Researcher: The target is the carrier domain-containing protein from Nocardia arthritidis.

Target sequence: MVLMNTENVSAESIADNLEARVRRIGQIDANEIEFNRSVHLFEMGYLDSMGAVRLIEFIEGTYCLKLSEEQLNDSTFRSINGMARIVANILSQRNVA

Starting nanobody, our first template, numbered straight along the chain: QVQLVESGGGLVQAGGSLRLSCAASGSLSRVITVGWYRQAPGKERELVAAIDLFGKTNYADSVKGRFTISRDNAKNTVYLQMNSLKPEDTAVYYCNFNTARISGGVVYQYDYWGKGTPVTVSS

Co-folded model of the target and the binder:
């Protein structure tokens, strides 16, 4: 897998990676109709605290970044789409200079 | 090496208030949950209040509406504001930090406990 610190890593490609990983961690049935990229993963019960740690470590490892406490407490860091936007923002800031 | 420093306990009259604090020093892995437990003589240790890494709180039914947990993320410090105290709140209060780290695909969890701070609520 070629995952790189490139200026072209899109929020959509990040969301693709996050969904695949969330489905694996949460053992989410392919037929689960309430699951989508906008749902609150923890209130809906798709991930628990250990699942959150696994997902955070996956994000930090895949994109070579460190999520701050402010980013983890961000209310949008609860859905795949929200997480993808936060990660995309971090990566875009790395490319500015 | 992690050390937890608790403060704020003591003797208070019923109806009064106390604010407990607990600061973690040293190098912590990612914090999953921080919280407060209590143990009265002859009873099992019970959860009082907890807050997770996303800020979601959980309270024992017996303290809802009277106690408020909060944290200062920059200082690795957790607080318990205890209002409208009752004699049944008398206990030793312990702070707890639960942390995790992933190595080689395995989750390693660590629990850190304070030494406890006594709270006595007189009638």

Modeller: Every structure and every binding effect discussed here is inferred by computation; none has been observed in an experiment.

Researcher: The first trial pairs two substitutions, F54M and A100R. In the template, Phe54 in the second CDR loop lies against the target's Phe42, Ala52, Phe77 and Arg78, and its backbone hydrogen-bonds to Arg78. Ala100, in the third CDR loop, rests on the target's Val53. How would the pair change the interaction with the target?

Modeller: It is predicted to weaken it, by a large margin, so the template stays. Neither new side chain can be placed with confidence. One plausible cause is Arg100, which puts a long, charged chain where a small nonpolar one met a valine. The pairing doesn't show how much each substitution contributes.

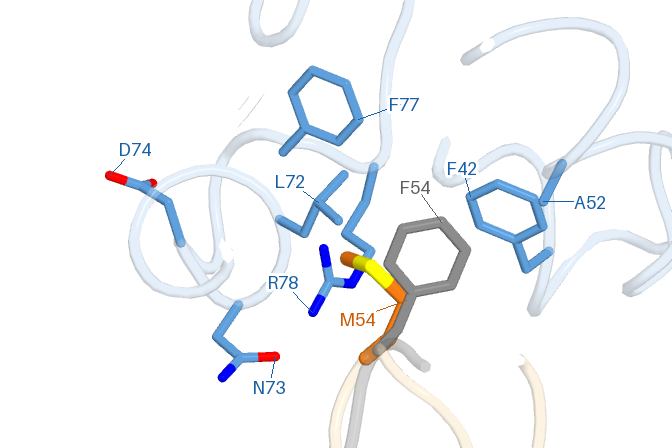
F54M laid onto the earlier design's pose, with the old side chain in gray, the new one in orange and target residues including Phe42, Ala52, Phe77 and Arg78 in blue. Throughout, dashed lines are the polar contacts of just the one model drawn; some don't hold up in repeat predictions, and the text doesn't count them.

Researcher: Next is A100N alone, at that same alanine against the target's Val53. I wonder if you could help me understand its effect on how well the binder recognises the target.

Modeller: Recognition is predicted to suffer badly, and the substitution is dropped. The model gives no reliable position for Asn100. Asparagine is larger than alanine and polar, which probably suits a valine neighbour poorly. Here the substitution stands alone, so the predicted loss belongs to position 100.

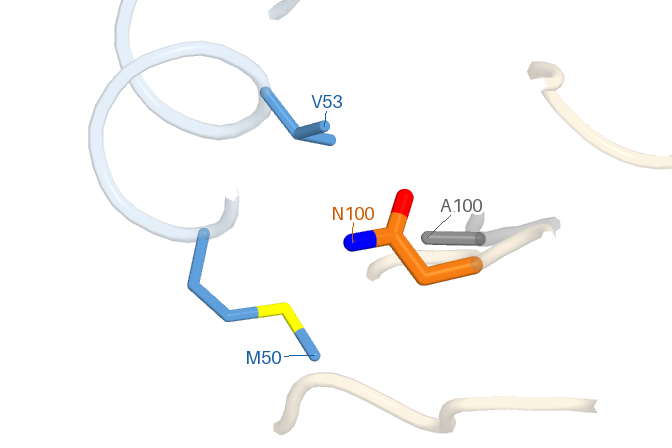
A100N beside the target's Met50 and Val53.

Researcher: The third trial returns to Phe54, with its contacts to the target's Phe42, Ala52, Phe77 and Arg78, and makes it F54W. What's the likely effect?

Modeller: Likely a loss in binding, a plain one rather than a drastic one. The template is unchanged. Tryptophan keeps the aromatic, mostly nonpolar character, but its placement is uncertain. Its extra size may be more than this site accommodates.

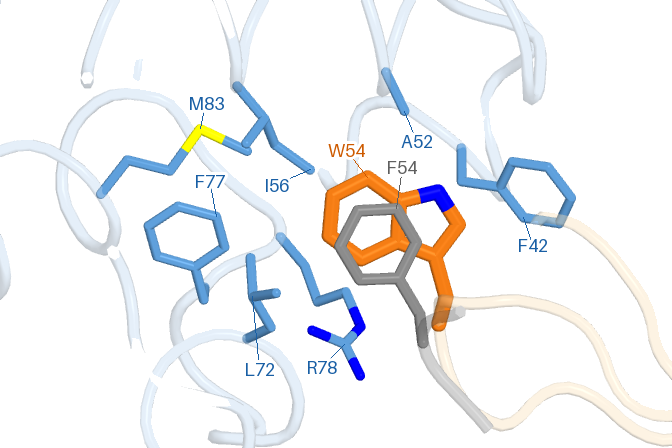
F54W near the target's Phe42, Ala52, Phe77 and Arg78.

Researcher: Now I32M and L53Y together. Ile32, in the first CDR loop, sits against the target's Met50 and Val53. Leu53, in the second loop, only grazes the target's Val53, Ile56 and Asn73. Is this binder a worse binder after the pair than the template is?

Modeller: Yes, it is predicted to bind much worse, and neither substitution is kept. Both new residues lack a dependable modelled position, so there are no new contacts to interpret. Tyr53 brings bulk and a polar hydroxyl to a spot held by a leucine, which may be part of the problem, but the two changes can't be separated.

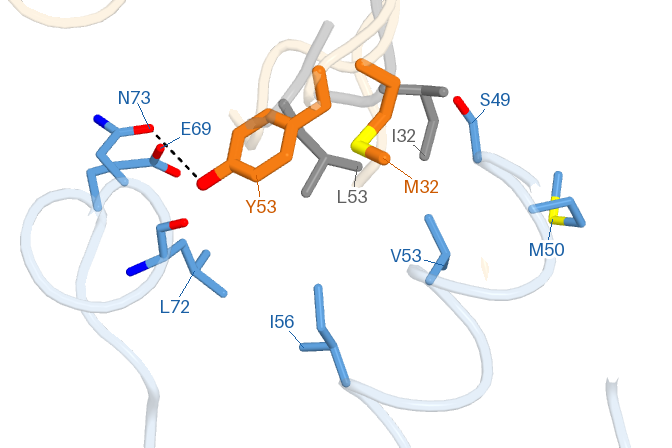
I32M and L53Y with the target's Met50, Val53, Ile56 and Asn73.

Researcher: The fifth trial combines R30F and G105Y. Arg30, in the first CDR loop, forms a salt bridge with the target's Glu60, though the target's Lys66, of like charge, is close by. Gly105, in the third loop, hydrogen-bonds through its backbone to the target's Arg54. Is the pair expected to increase the affinity of the binder for the target?

Modeller: No; a large decrease is expected, and the template holds. Neither Phe30 nor Tyr105 settles into a pose the model trusts. Phenylalanine has no charge to offer Glu60, which probably hurts. What Tyr105 adds to the damage remains unknown.

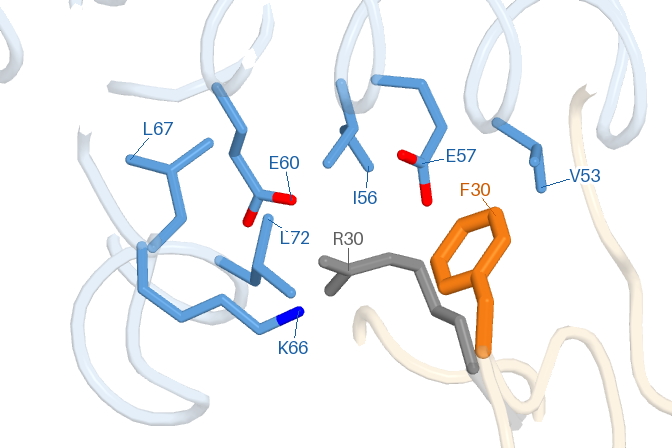
R30F laid onto the earlier design's pose, near the target's Glu57, Glu60 and Lys66.

Researcher: Then take R30S by itself, replacing the arginine that pairs with the target's Glu60. How would it change the interaction?

Modeller: It is predicted to weaken it, clearly though less severely than the previous pair did. The template keeps Arg30. Ser30 has no confident placement, and, being uncharged, it can't replace the salt bridge. That is the likeliest reason for the loss.

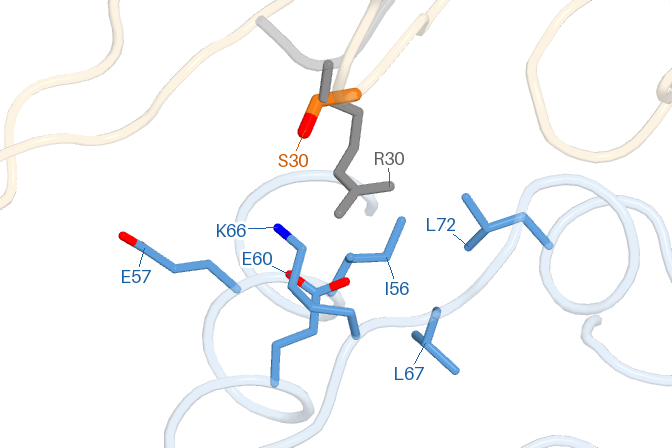
R30S near the target's Glu57, Glu60 and Lys66.

Researcher: On to V107L. Val107 is in the third CDR loop, against the target's Arg54. I wonder if you could help me understand how this affects recognition of the target.

Modeller: Recognition is predicted to improve, so V107L is carried forward and the template now has Leu107. The leucine still contacts Arg54 and also reaches the target's Met50 and Val53. Its larger nonpolar side chain probably covers more of that surface. Elsewhere, the binder's Asn73, in the framework, gains a hydrogen bond to the target's Glu69, while Phe54 loses its backbone hydrogen bond to Arg78.

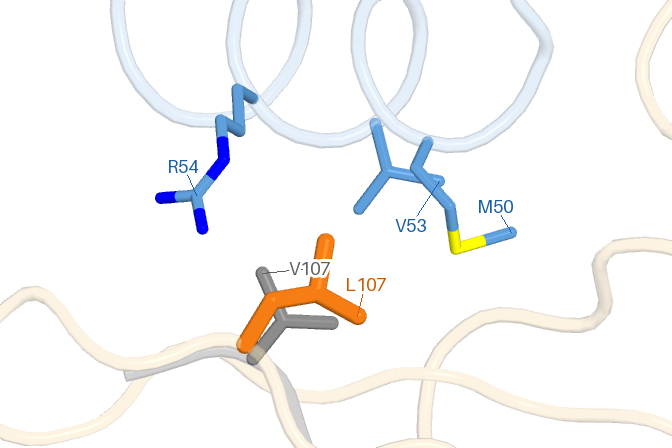
V107L beside the target's Met50, Val53 and Arg54.

Researcher: With Leu107 in place, the eighth trial makes S29G and T33L, both in the first CDR loop. Neither Ser29 nor Thr33 has a steady contact with the target. What's the likely effect?

Modeller: Likely a gain in binding, and both substitutions join the template. Gly29 and Leu33 still don't touch the target steadily. The differences appear in the second loop, where Leu53 now rests on the target's Ile56 and the backbone of Phe54 regains its hydrogen bond to Arg78. The effect may therefore be indirect, but the contacts don't establish how, or which substitution matters.

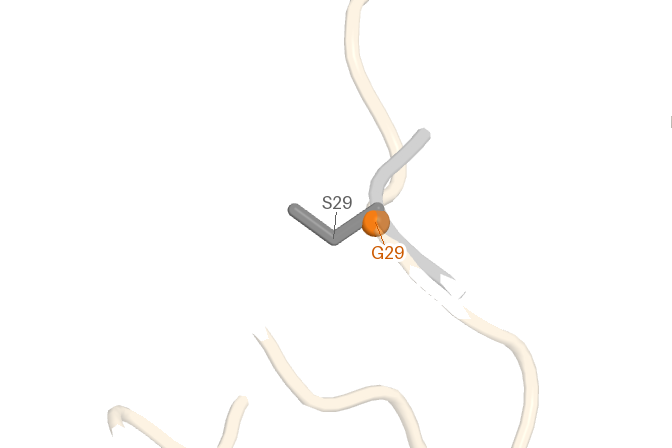
S29G in the first CDR loop, with no target residue close enough to be drawn.

Researcher: Nearby is V31I. Val31 also has no steady contact with the target. Is the binder a worse binder after this substitution than the template is?

Modeller: No, it is predicted to bind about the same, and the template is left as it was. Ile31 makes no steady contact either. Swapping one nonpolar side chain for a slightly larger one away from the target would plausibly matter little.

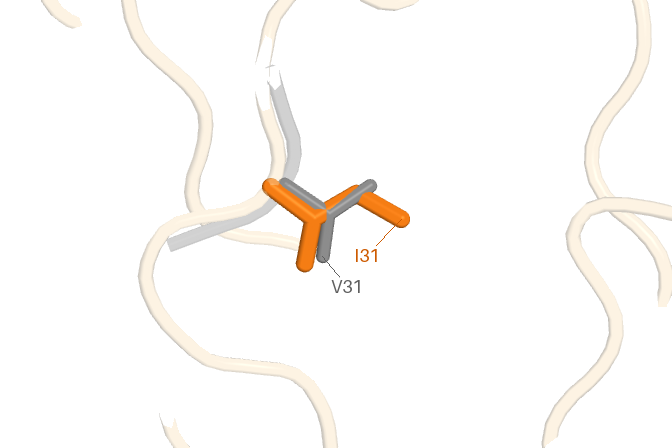
V31I in the first CDR loop, with no target residue close enough to be drawn.

Researcher: The tenth trial joins T57P and Q109R. Thr57, in the second CDR loop, doesn't touch the target steadily; Gln109, in the third, lies on the target's Met50. Is this pair expected to increase affinity?

Modeller: No; a large decrease is expected, and both are discarded. Arg109 still lies on Met50, and Pro57 still has no steady contact. The changes are elsewhere: Leu53 shifts from the target's Ile56 to Ala52, Phe54 loses its backbone hydrogen bond to Arg78, and the binder's Arg71, in the framework, loses a salt bridge with the target's Glu69. Arg30 does gain contact with the target's Val53. Proline restricts the backbone, so it may disturb the second loop, but the trial doesn't isolate it.

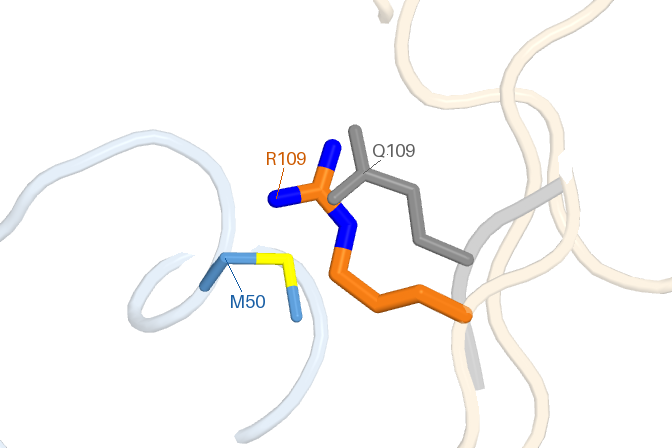
Q109R beside the target's Met50.

Researcher: Back in the second loop, F54Y comes with G55F. Phe54 still sits among the target's Phe42, Ala52, Phe77 and Arg78, and Gly55 hydrogen-bonds through its backbone to the target's Asn73. How would the two change the interaction?

Modeller: They are predicted to weaken it greatly, and the template stands. Neither new residue is placed reliably. Replacing glycine, which has no side chain, with bulky phenylalanine could well crowd this close contact. The share due to Tyr54 is unclear from this trial.

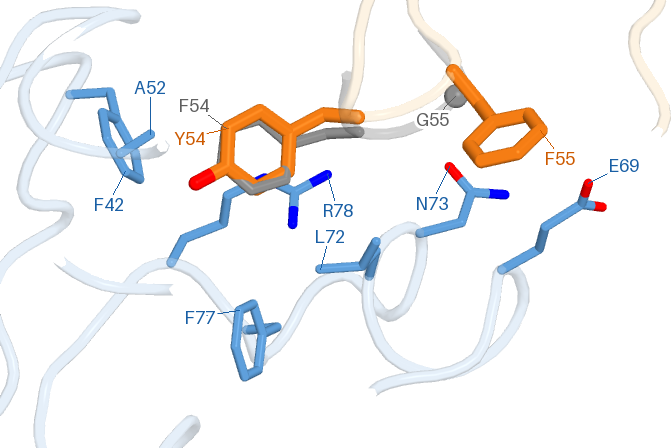
F54Y and G55F near the target's Phe42, Ala52, Asn73 and Phe77.

Researcher: Another pair: G55R and I102L. Gly55 has that backbone hydrogen bond to the target's Asn73. Ile102, in the third CDR loop, contacts the target's Val53, Arg54 and Glu57. I wonder if you could help me understand the effect on recognition.

Modeller: Recognition is predicted to suffer, to a plain degree, so neither is adopted. Arg55 has only a marginal contact with Asn73, and Leu102 just brushes Glu57. Leu53 also leaves the target's Ile56, and Phe54 gives up its backbone hydrogen bond. Ile32 trades Met50 for Ser49. New contacts from Arg30 to Val53 and from Ala100 to Met50 don't appear to compensate. Bulk at position 55 is a possible cause, though not a proven one.

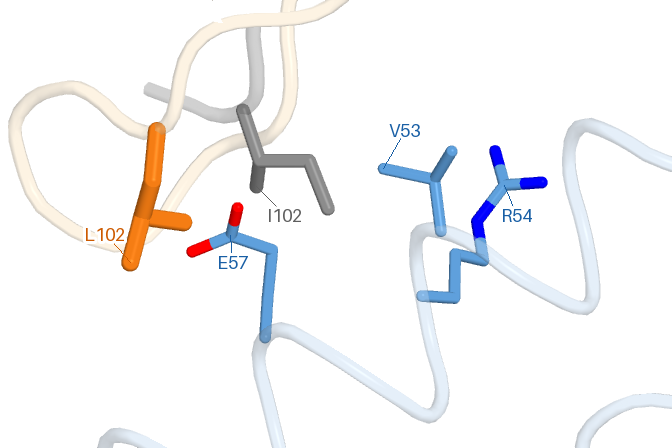
I102L near the target's Val53, Arg54 and Glu57.

Researcher: Position 102 comes up again, with I102R alongside S103T. The template's Ile102 touches the target's Val53, Arg54 and Glu57, while Ser103 next to it has no steady contact. What's the likely effect?

Modeller: Likely a gain in binding, and the template takes on both. Arg102 forms a salt bridge with Glu57, which probably helps despite the like charge of nearby Arg54. Thr103 still makes no steady contact. Arg30 gives up a salt bridge with Glu57 but touches Val53, and Ala100 gains Met50 as Ile32 loses it. The substitutions were made together, so the credit can't be assigned firmly.

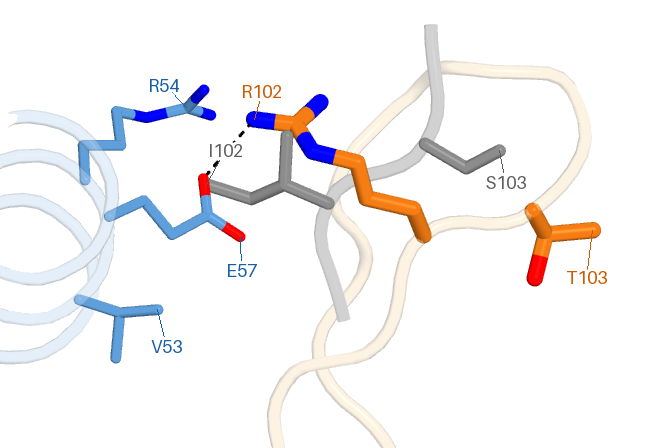
I102R and S103T near the target's Val53, Arg54 and Glu57.

Researcher: Using that updated template, consider Y108R. Tyr108, in the third CDR loop, has only a slight contact with the target's Met50. Is the result a worse binder than the template?

Modeller: No, it is predicted to bind about the same, and Tyr108 remains. Arg108 touches Met50 just as lightly, while Arg30 picks up contact with the target's Ile56. With so little contact at position 108 before or after, a small effect is reasonable.

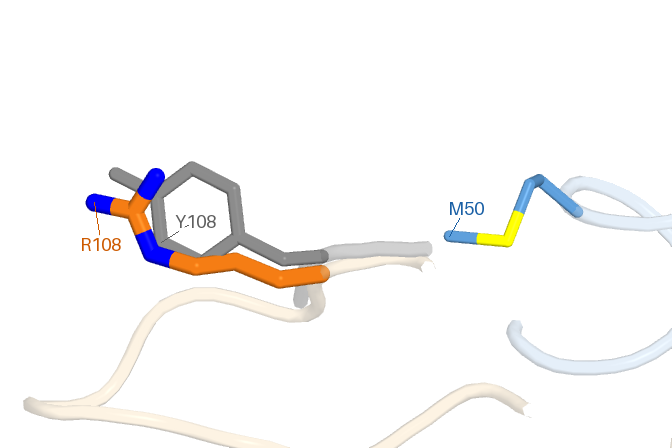
Y108R beside the target's Met50.

Researcher: F54Y now gets a trial of its own. In this template, Phe54 contacts the target's Phe42, Ala52 and Phe77. Is the substitution expected to increase affinity?

Modeller: No; a plain decrease is expected, and Phe54 is retained. Tyr54 keeps all three contacts, so the contact list doesn't explain the loss. The added hydroxyl may be unwelcome in such nonpolar surroundings.

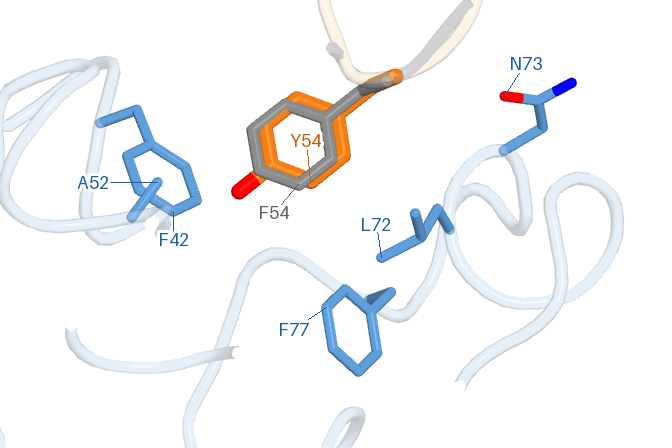
F54Y near the target's Phe42, Ala52 and Phe77.

Researcher: The sixteenth trial is L107D, changing the leucine that rests on the target's Met50, Val53 and Arg54. How would it alter the interaction?

Modeller: It is predicted to weaken it severely, so Leu107 stays. Asp107 does form a salt bridge with Arg54 and still touches Met50, but it loses Val53. The salt bridge between Arg102 and the target's Glu57 also disappears, as does Leu53's contact with Ile56. A charged residue is probably a poor substitute for leucine against this largely nonpolar patch.

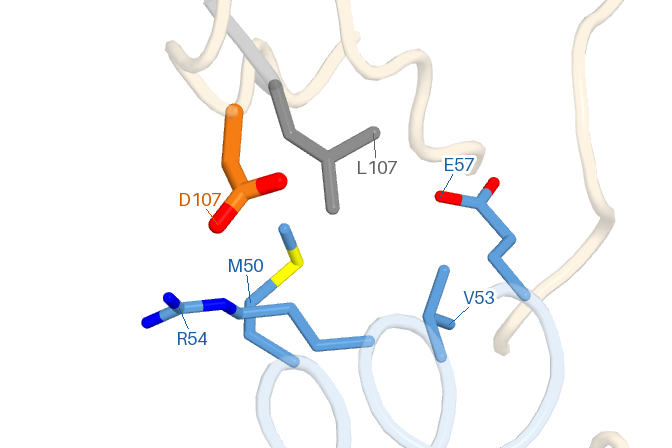
L107D near the target's Met50, Val53, Arg54 and Glu57.

Researcher: Next, G55A with Y108A. Gly55 supplies the backbone hydrogen bond to the target's Asn73, and Tyr108 lightly touches the target's Met50. I wonder if you could help me understand what this does to recognition.

Modeller: Recognition is predicted to suffer, plainly, and the pair is rejected. Ala55 is left with a faint contact to Asn73 in place of the hydrogen bond, Ala108 touches Met50 as lightly as before, and Leu53 loses Ile56. Even a methyl group at position 55 may be unfavourable, but G55A wasn't tried alone.

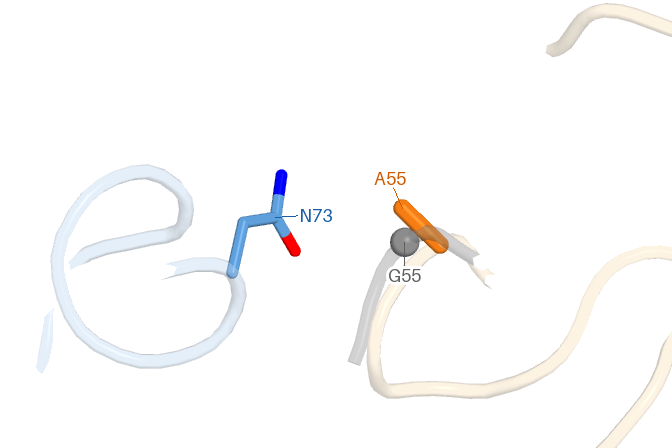
G55A beside the target's Asn73.

Researcher: And F54P, again replacing the phenylalanine that meets the target's Phe42, Ala52 and Phe77? What's the likely effect?

Modeller: Likely a large loss in binding, so the template keeps Phe54. Pro54 has no trustworthy modelled position. Proline lacks the aromatic ring and constrains the backbone, either of which could spoil this contact.

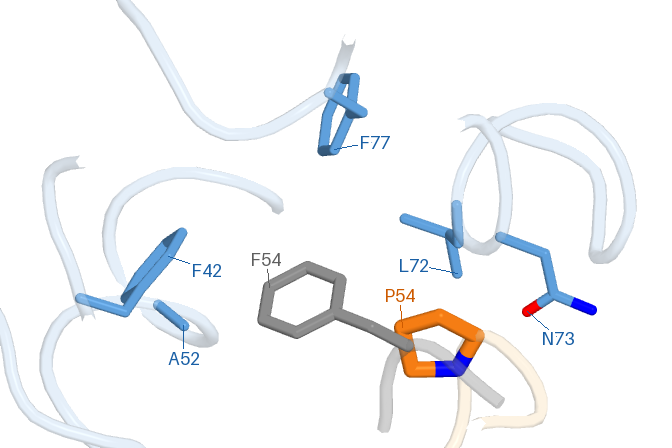
F54P laid onto the earlier design's pose, near the target's Phe42, Ala52 and Phe77.

Researcher: Which design is the overall best, then?

Modeller: The template as it now stands, carrying S29G, T33L, I102R, S103T and V107L. It is predicted to bind far better than the starting nanobody, though its modelled interface earns only moderate confidence.

Final sequence: QVQLVESGGGLVQAGGSLRLSCAASGSLGRVILVGWYRQAPGKERELVAAIDLFGKTNYADSVKGRFTISRDNAKNTVYLQMNSLKPEDTAVYYCNFNTARRTGGVLYQYDYWGKGTPVTVSS

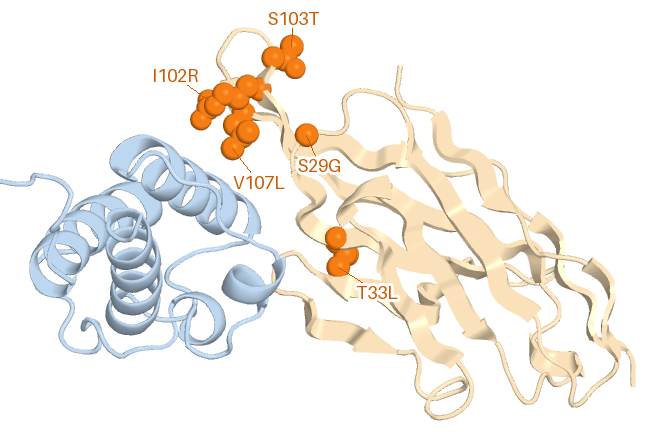
The whole final complex, with the target in pale blue, the binder in pale orange and the side chains that differ from the start as orange spheres.

Researcher: What does this target want from a binder?

Modeller: The predictions favor phenylalanine at position 54, against the target's Phe42, Ala52 and Phe77. Tryptophan and tyrosine each look worse alone, and proline much worse. At 107, they favor a nonpolar side chain, with leucine ahead of valine and aspartate strongly disfavored, even with a salt bridge to Arg54. At 100, small alanine suits the surface around Met50 and Val53, and asparagine is costly.

Charge helps where it has a partner. Arg30 pairs with Glu60, and losing that arginine is predicted to hurt. Arg102 pairs with Glu57 and looks favorable, though it was tested only with S103T. Glycine at 55 seems worth keeping for its backbone hydrogen bond to Asn73, but every replacement there came with another substitution, so that advice is tentative. Positions 31 and 108 appear more tolerant, judging by V31I and Y108R. The main things to avoid are polar or charged groups pressed against the nonpolar patch, and changes that may disturb the second loop.